# Reading an interface swap by swap: a minibinder for a DUF72 domain-containing protein

The target is a DUF72 domain-containing protein from Gammaproteobacteria.

Target sequence: MTDNRPTVQIYARGWDHPAWQGSFYPEDLPADWRLTYYANEFPGVLLPQAVWADLAALTLLEWLDDLDDGFQLYLEIESSLEAQQAQLLEGWAGQLAGVVLRQGIDAEPVETMGLNCYRLLRSDKGVAYDEPAAFCIKPDARLEPRQQRALLERLSTRVAGDQELPLFLCGEPPDLDLLRQLRQLAQLMGLA

Starting binder sequence: DKERDIKKLERYMEFFIYFADKFEKARSESKDSFKNFSPNFPQFFKFMTRFEKKLIKLEEKLQ

In silico complex, binder last:
């Protein structure tokens, strides 16, 4: 096996989007079942800091107990951690796929916890990045299949081939059709 | 805590019933409605299978 490309993982940013009620979520789906329903189709999610920072420590663990063992939960860090937030992360560390750091956030406190740390980069043009990175995808216009392939190829060359490459569909709400298309395409390209 | 585990069992049973009703409704509305539903059919079966496994594990724990 000579796989020199990163393993691409493609999920949504956030799962609790009101605009999905009546479309992705059945109209009568109780709100507290949304995560379990989302996880039936998508095996991972990025939680914004505003979502997890105020949770009771047990709450996130109870959410994960309802999901498959392999569900990939990422937490976004958008501002410097307060002491209580650092304690939450420390307690959850074994349950997380990783953390995603916005630009300007110091990685050292989180790295000492043994968490996988990904620097959130824009999907704009750039040179290869030597450290783990993640990308937010929110195109201004609809991407045709050829453009989707070009996007995945471009992002795949931005990181080392021995790393995982988390990609997150962002937006309010994220474009789920694009998410599904990119996930399928990544598999066909041998990236997932 | 048995009380928490019983509440989880009830939650899982409600979830299973919800999806079973959705599946039965889609199947019974029409042959055309069921055929249009069939591309998403594997997702519903994967969910029902996963959920059934969680119910079995929880019942074993409560014994």
């Amino acid at each position: 096996m000579t796989d020199n490309r990163p393993t691409v993982q493609i999920y949504a940013r956030g799962w609790d989007h009101p605009a999905w009620q009546g479309s992705f979520y059945p109209e009568d789906l109780p709100a507290d079942w949304r995560l379990t329903y989302y996880a039936n189709e998508f095996p991972g999610v990025l939680l914004p800091q505003a979502v997890w920072a105020d949770l009771a420590a047990l709450t996130l663990l109870e959410w994960l107990d309802d999901l498959d063992d392999g569900f990939q939960l990422y937490l976004e860090i958008e501002s410097s951690l307060e002491a209580q937030q650092a304690q939450l992360l420390e307690g959850w560390a074994g349950q997380l796929a990783g953390v995603v750091l916005r630009q300007g956030i110091d990685a050292e406190p989180v790295e000492t916890m043994g968490l996988n740390c990904y620097r959130l980069l824009r999907s704009d043009k750039g040179v290869a990045y030597d450290e783990p990175a993640a990308f937010c995808i929110k195109p201004d216009a609809r991407l045709e299949p050829r453009q989707q392939r070009a996007l995945l190829e471009r992002l795949s060359t931005r990181v080392a081939g021995d790393q995982e490459l988390p990609l997150f569909l962002c937006g309010e709400p994220p474009d789920l059709d694009l998410l599904r298309q990119l996930r399928q395409l990544a598999q066909l390209m041998g990236l997932a | 805590d048995k009380e928490r585990d019983i509440k989880k069992l009830e939650r899982y049973m409600e979830f299973f019933i919800y999806f079973a009703d959705k599946f039965e409704k889609a199947r019974s509305e029409s042959k055309d409605s069921f055929k249009n539903f069939s591309p998403n059919f594997p997702q519903f079966f994967k969910f029902m299978t996963r959920f059934e496994k969680k119910l079995i594990k929880l019942e074993e724990k409560l014994q």

Every structure and every effect on binding described here is computed, not measured, and any of them could be wrong.

## Around target Trp33 and Thr36

### Variant 1

Problem: The reference, meaning the best design so far, is the starting binder. Is the pair of swaps Phe15 to Tyr (helix 1) and Phe47 to Leu (helix 2) likely to be harmful to binding?

Solution: No, the predicted effect is roughly neutral, and the reference stays as it is. The starting binder has no trustworthy predicted placement on the target, so there are no old contacts to compare. In the variant, Tyr15 rests against target Trp33 and Leu47 against target Thr36. Both swaps keep a largely nonpolar side chain, which may be why little changes.

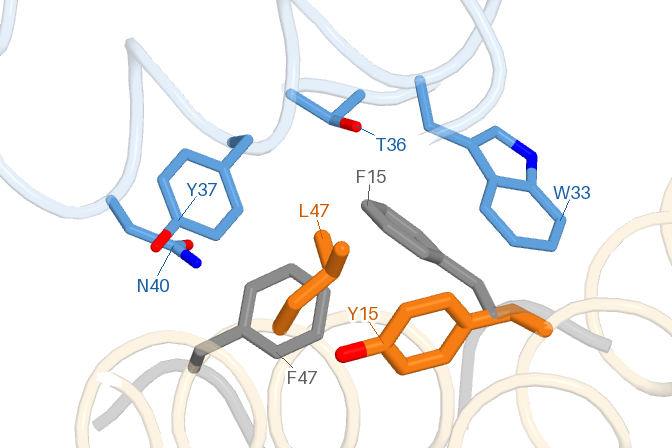
Close-up of Phe15 to Tyr and Phe47 to Leu, with the old side chains gray, the new ones orange and target residues Trp33, Thr36, Tyr37 and Asn40 blue. Here and below, any dashes link polar atoms that lie close in one sampled model; a bond that most other predictions lack is treated as absent in the text.

### Variant 2

Problem: What happens to affinity for the target when Lys8 to Glu, Arg11 to Leu and Phe15 to Glu (all helix 1) and Arg50 to Glu (helix 2) are introduced into the starting binder?

Solution: Affinity is predicted to fall, and the swaps are dropped. None of the four positions has a reliable placement before or after, so contacts cannot explain the result. Charge offers a likely reason: three new Glu side chains face a target site that carries Asp65, Asp66 and Asp68, and like charges repel. The four swaps came together, so no single one can be blamed.

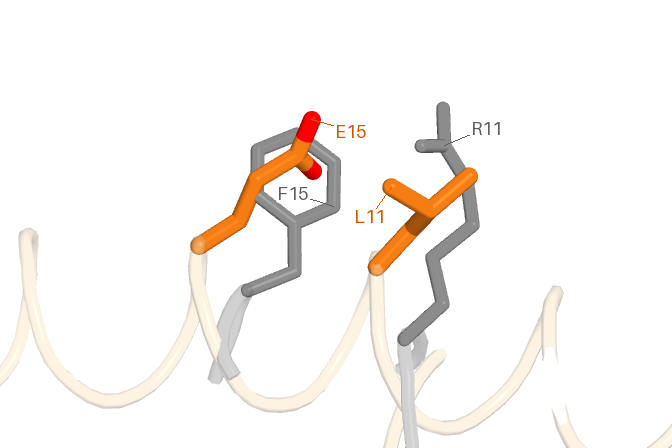
Close-up of Arg11 to Leu and Phe15 to Glu, with the old binder laid onto the new pose and no target residue close enough to be drawn.

### Variant 3

Problem: Imagine a version of this binder that differs from the reference, still the starting binder, only by Glu14 to Tyr and Tyr18 to Val on helix 1 and Lys46 to Thr on helix 2. How would its affinity for the target compare?

Solution: Comparable affinity is predicted, roughly unchanged, and the reference stands. One aromatic ring arrives at position 14 as another leaves position 18, and position 46 loses a positive charge. No side chain here is placed with confidence, so the contacts leave the result unexplained.

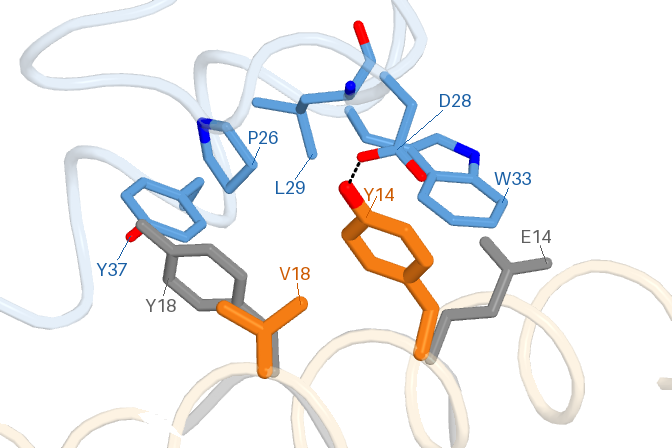
Close-up of Glu14 to Tyr and Tyr18 to Val, with the old binder laid onto the new pose and target residues Pro26, Asp28, Leu29, Trp33 and Tyr37 drawn.

### Variant 4

Problem: Would one anticipate the variant with Arg11 to Tyr (helix 1) and Gln43 to Trp (helix 2) to bind the target less well than the starting binder?

Solution: No, comparable predicted binding is anticipated, and neither swap is kept. Each brings in a large aromatic side chain, and Arg11 gives up its positive charge. The model settles on no dependable position for either residue, so it cannot show whether the new rings find a partner.

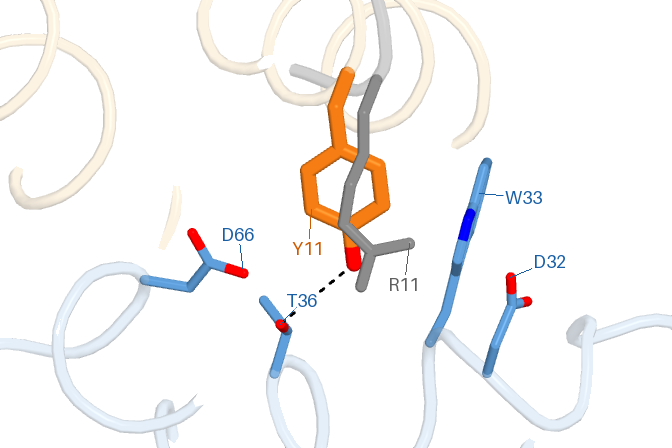
Close-up of Arg11 to Tyr, with target residues Asp32, Trp33, Thr36 and Asp66 drawn.

## Charged and greasy positions along both helices

### Variant 5

Problem: Will Lys8 to Asn and Lys22 to Tyr on helix 1, with Gln43 to Ser on helix 2, let the binder engage the target more strongly than the starting binder does?

Solution: No, less strongly, by prediction, so the starting binder remains the reference. Again there are no reliable contacts to read. Two positive charges disappear, which probably suits an acidic target site poorly, though Gln43 to Ser could also contribute.

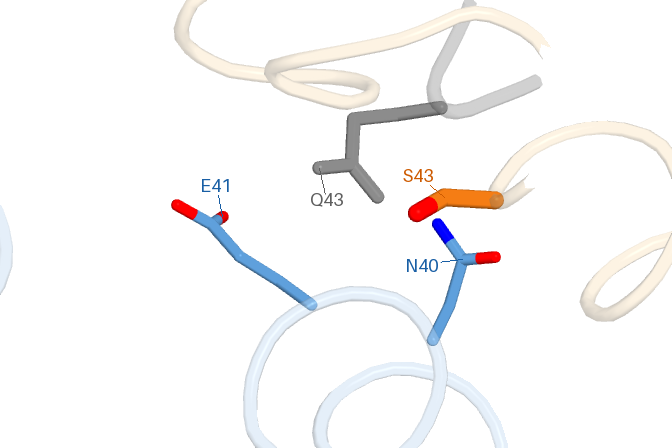
Close-up of Gln43 to Ser, with target residues Asn40 and Glu41 drawn.

### Variant 6

Problem: Would Phe19 to Trp and Lys22 to Arg on helix 1, plus Phe47 to Met on helix 2, tighten or loosen the starting binder's grip on the target?

Solution: Neither, likely; the predicted affinity is about level and the reference does not change. Each swap exchanges like for like: aromatic for aromatic, positive for positive, nonpolar for nonpolar. That similarity may account for the flat result, although no confident contacts confirm it.

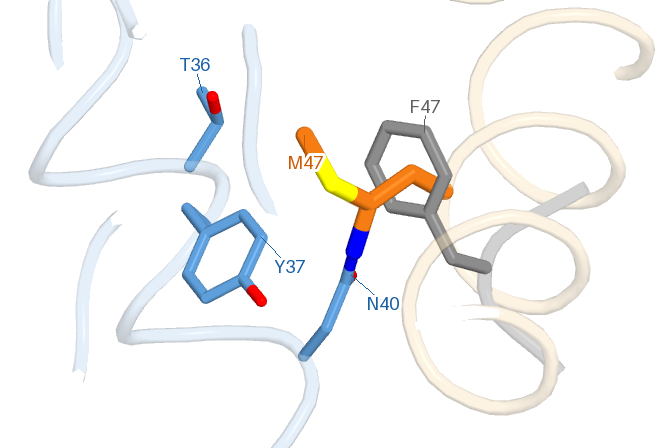
Close-up of Phe47 to Met, with target residues Thr36, Tyr37 and Asn40 drawn.

### Variant 7

Problem: Is the set Phe15 to Met, Phe19 to Val and Lys22 to Leu (helix 1) with Arg50 to Ile (helix 2) likely to be harmful to binding?

Solution: Yes, likely harmful by prediction, so the starting binder is still the reference. Two aromatic rings and two positive charges vanish at once. Their replacements are nonpolar but can neither stack as rings nor pair with acids, a plausible reason for the loss. With no firm placement, the shares of the four swaps stay unknown.

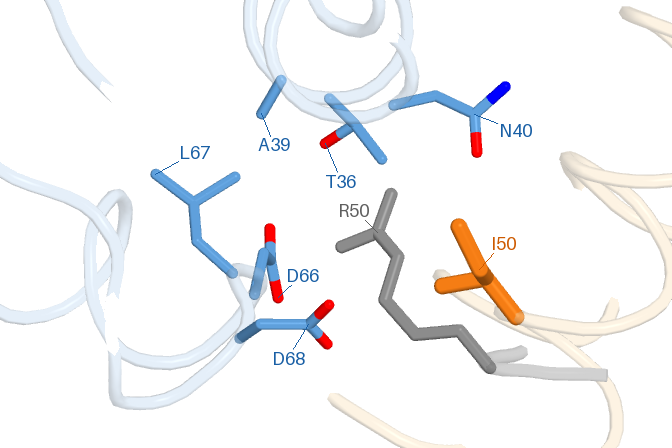
Close-up of Arg50 to Ile, with target residues Thr36, Ala39, Asn40, Asp66, Leu67 and Asp68 drawn.

## Between target Trp33 and Asp66

### Variant 8

Problem: What happens to affinity for the target when Met13 to Arg, Phe15 to Tyr and Ala20 to Ser (helix 1) and Phe51 to Tyr (helix 2) are introduced into the starting binder?

Solution: Affinity rises by a large predicted margin, and all four swaps are carried into a new reference. The binder now has a confident placement. Tyr15 packs against target Trp33 and Thr36 and hydrogen-bonds to target Asp66. Tyr51 packs against Thr36 and hydrogen-bonds to the backbone of Asp66. Arg13 and Ser20 make no lasting contact. Tyr keeps the ring of Phe and adds a hydroxyl, which plausibly suits a site that is part greasy, part polar. Still, Phe15 to Tyr brought no clear gain in variant 1, and Phe51 to Tyr has not been tried alone.

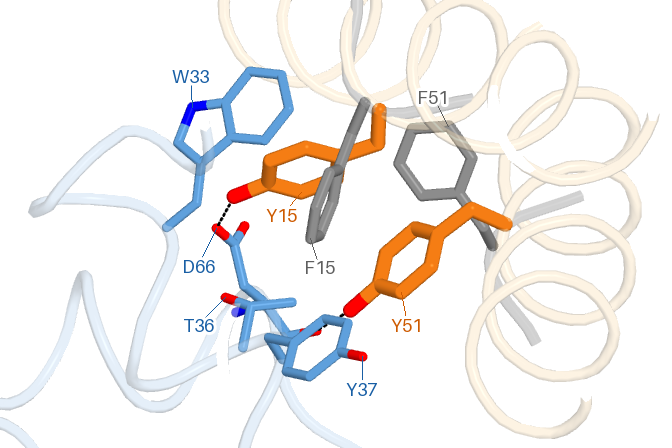
Close-up of Phe15 to Tyr and Phe51 to Tyr, with target residues Trp33, Thr36, Tyr37 and Asp66 drawn.

## The Asp28 loop and the acidic edge

### Variant 9

Problem: Imagine a version of this binder that differs from the new reference only by Lys8 to Arg and Tyr18 to Arg on helix 1 and Phe44 to Tyr on helix 2. How would its affinity for the target compare?

Solution: Much lower affinity than the reference is predicted, and the swaps are discarded. In the reference, Lys8 forms a salt bridge with target Asp65, and Phe44 packs on target Pro26. Tyr18 packs on target Asp28, Leu29 and Trp33, and hydrogen-bonds to Asp28 and to the backbone of Leu29. The variant loses its confident placement altogether. Since the other two swaps preserve charge or ring, losing the aromatic Tyr18 is the likelier cause, though it is not isolated.

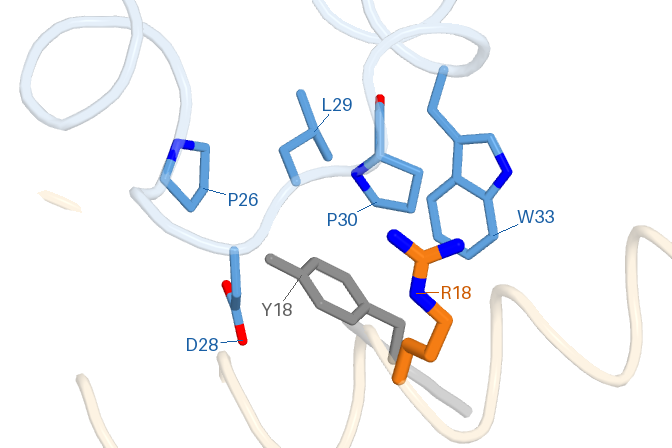
Close-up of Tyr18 to Arg, with the variant laid onto the earlier design's pose and target residues Pro26, Asp28, Leu29, Pro30 and Trp33 drawn.

### Variant 10

Problem: Would one anticipate the variant with Arg4 to Asn and Phe19 to Leu (helix 1) and Lys54 to Glu (helix 2) to bind the target less well than the reference?

Solution: Yes, the prediction is for far weaker binding, and variant 8 remains the reference. There, Arg4 only grazes target Asp65, Phe19 packs on target Trp33 and Tyr37, and Lys54 forms a salt bridge with target Asp68. None of these survives with confidence. Losing a ring and putting an acid near Asp68 are both reasonable suspects, and the trial cannot separate them.

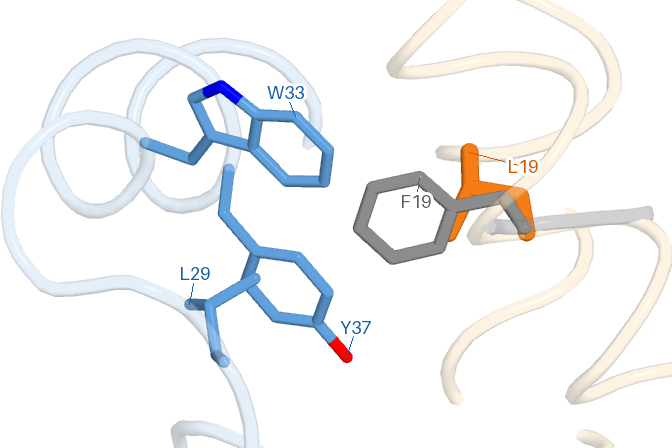
Close-up of Phe19 to Leu, with target residues Leu29, Trp33 and Tyr37 drawn.

## The Tyr37 and Asn40 patch

### Variant 11

Problem: Will Ile6 to Leu (helix 1) and Arg50 to Lys (helix 2) let the binder engage the target more strongly?

Solution: Yes, more strongly, according to the prediction, and both swaps join the reference. Lys50 keeps Arg50's salt bridge with target Asp68 but gives up its hydrogen bond to target Asn40. Position 6 has no steady contact either way. Elsewhere, binder Gln43 now packs on target Asn40, while Tyr51 no longer packs on target Thr36. This exchange does not clearly explain the gain.

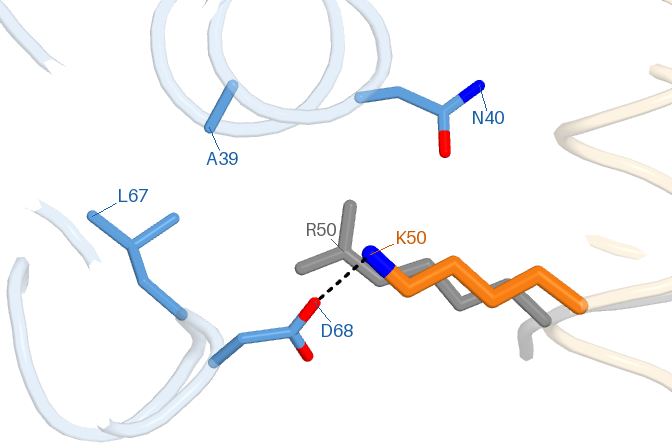
Close-up of Arg50 to Lys, with target residues Ala39, Asn40, Leu67 and Asp68 drawn.

### Variant 12

Problem: Would Lys2 to Arg and Asp32 to Asn on helix 1, with Phe47 to Leu on helix 2, tighten or loosen the grip on the target?

Solution: Tighten it, the model predicts, and the three swaps are carried forward. Leu47 still packs on target Tyr37 and Asn40 but leaves Thr36, which Phe47 also touched. Positions 2 and 32 lack steady contacts. Around them, Phe19 trades target Trp33 for Leu29, Phe44 gains Tyr37, and binder Asn40 trades a hydrogen bond to the backbone of target Ser23 for one to Tyr37. Contacts shift more than they grow, so the cause stays open.

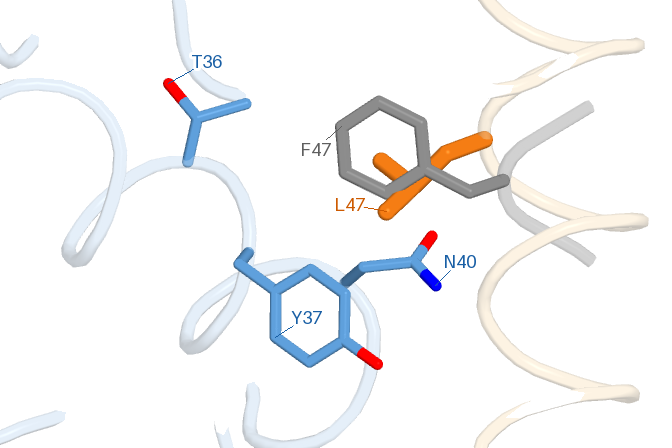
Close-up of Phe47 to Leu, with target residues Thr36, Tyr37 and Asn40 drawn.

### Variant 13

Problem: Is the combination of Glu14 to Leu (helix 1) with Leu47 to Phe, Tyr51 to Gly and Lys54 to Met (helix 2) likely to be harmful to binding?

Solution: Yes, severely harmful by prediction, and the reference is unchanged. Before the swaps, Glu14 packs on target Trp33, Leu47 on Tyr37 and Asn40, and Tyr51 on Thr36; afterwards no placement is dependable. Phe47 already served in an earlier reference, so it seems an unlikely culprit. Gly51 has no side chain to replace Tyr's contact, a more probable cause, but not a proven one.

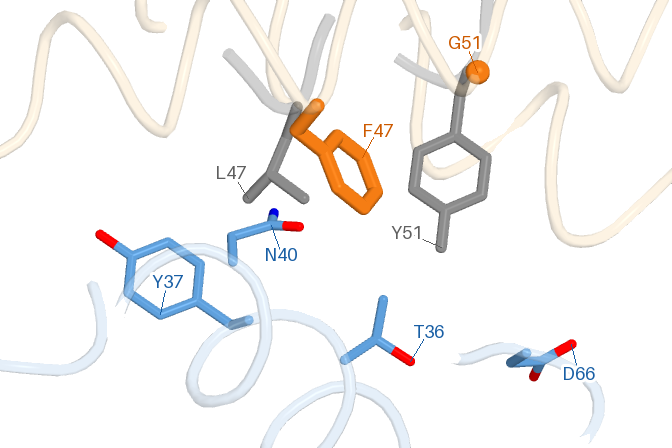
Close-up of Leu47 to Phe and Tyr51 to Gly, with target residues Thr36, Tyr37, Asn40 and Asp66 drawn.

### Variant 14

Problem: What happens to affinity for the target when Lys22 to Arg (helix 1) and Asn40 to Glu and Leu47 to Glu (helix 2) are introduced into the binder?

Solution: Affinity falls sharply in the prediction, and variant 12 stays the reference. Arg22 preserves Lys22's salt bridge with target Asp28. Binder Asn40 had hydrogen bonds to target Tyr37 and to the backbone of target Phe24; Glu40 merely skims Ser23 and Pro26. Glu47 keeps Leu47's packing and even gains a hydrogen bond to target Asn40. The likely cost lies in the two added negative charges and the lost Asn40 bonds, which cannot be told apart here.

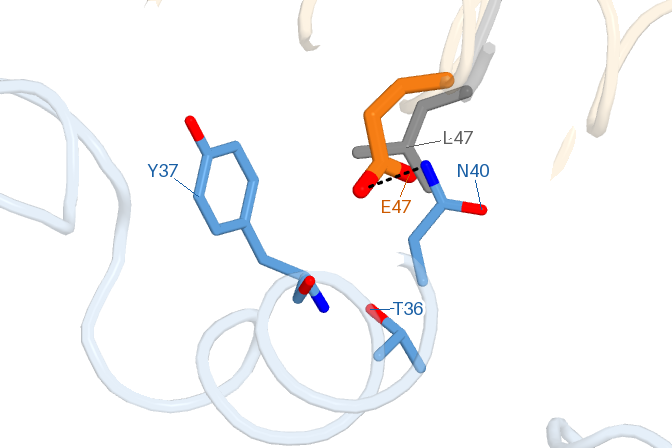
Close-up of Leu47 to Glu, with target residues Thr36, Tyr37 and Asn40 drawn.

### Variant 15

Problem: Imagine a version of this binder that differs from the reference only by Arg11 to Ile (helix 1) and Phe44 to Tyr and Lys46 to Met (helix 2). How would its affinity for the target compare?

Solution: Comparable affinity is expected, roughly unchanged, and the swaps are not kept. Ile11 loses Arg11's salt bridge with target Asp66. Tyr44 still packs on target Pro26 but not on Tyr37. Met46 still packs on target Asn40, without Lys46's hydrogen bond to that residue's backbone. The level result suggests that these lost contacts matter little, or that the swaps offset one another.

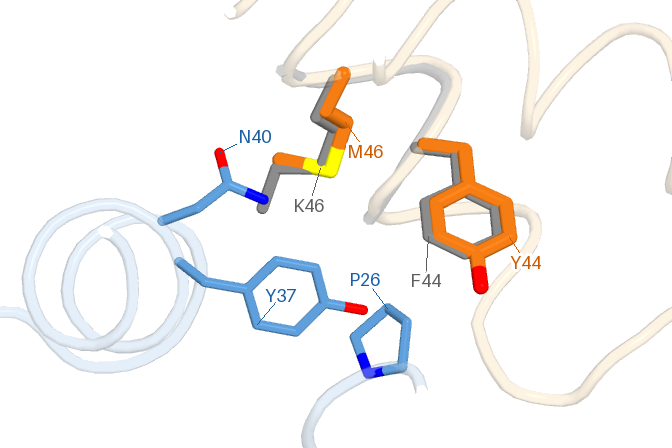
Close-up of Phe44 to Tyr and Lys46 to Met, with target residues Pro26, Tyr37 and Asn40 drawn.

### Variant 16

Problem: Would one anticipate the variant with Glu14 to Ala (helix 1) and Gln43 to Ala and Lys46 to Gln (helix 2) to bind the target less well than the reference?

Solution: No; better binding is predicted, and all three swaps are adopted. Ala14 still packs on target Trp33, and Ala43 still packs on target Tyr37, though it drops Gln43's contacts with target Asn40 and Glu41. Gln46 hydrogen-bonds to target Asn40, and Tyr51 gains a hydrogen bond to the backbone of target Asp66. Small nonpolar side chains may simply suit the aromatic neighbors at 14 and 43, but the three swaps are not separated.

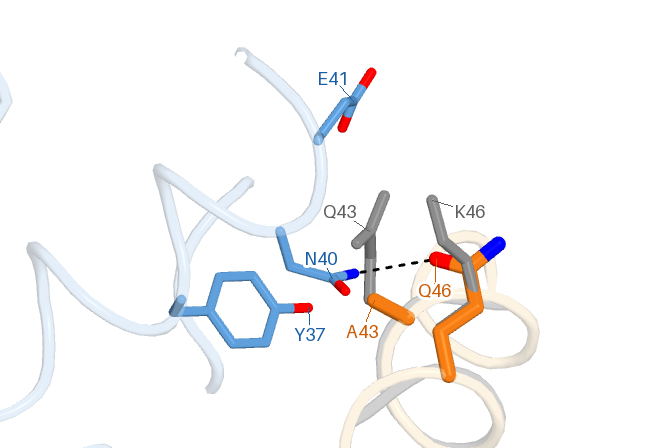
Close-up of Gln43 to Ala and Lys46 to Gln, with target residues Tyr37, Asn40 and Glu41 drawn.

## The finished design

Variant 16 is the best design overall, with predicted binding far better than the starting binder's.

Final binder sequence: DRERDLKKLERYRAYFIYFSDKFEKARSESKNSFKNFSPNFPAFFQLMTKYEKKLIKLEEKLQ

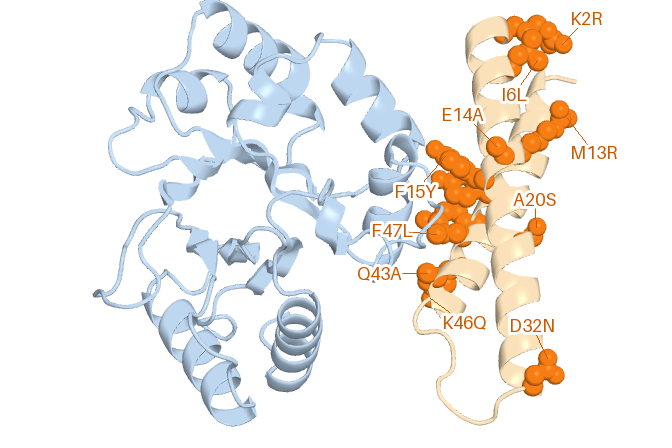
The whole final complex, with the target pale blue, the binder pale orange and the side chains that differ from the start shown as orange spheres.

## What this target wants from a binder

The predictions favor aromatic side chains at the center. Tyr15 and Tyr51 meet target Trp33, Thr36 and Asp66, and they arrived together in the largest predicted gain. Tyr18 reaches Asp28, Leu29 and Trp33. Its swap to Arg came with a steep predicted loss, though its swap to Val cost nothing clear in the poorly placed starting binder. Position 19 seems to want a ring: Trp was tolerated, while Leu and Val appeared only in losing sets.

Around that center, positive charge suits the target's acids: Arg4 and Lys8 at Asp65, Lys22 at Asp28 and Lys50 at Asp68. Arg11 pairs with Asp66 yet looks replaceable, since sets with Tyr or Ile there left predicted binding level.

Near target Tyr37 and Asn40, position 47 accepts Leu, Met or Phe, and position 44 suits an aromatic residue. Small Ala works at 14 and 43, binder Asn40 supplies hydrogen bonds, and position 46 is forgiving.

The predictions advise against Glu at contact positions such as 8, 15, 40, 47 and 50, and against removing the side chain at 51. Most of these warnings come from swaps made together, so each is a lead to test singly.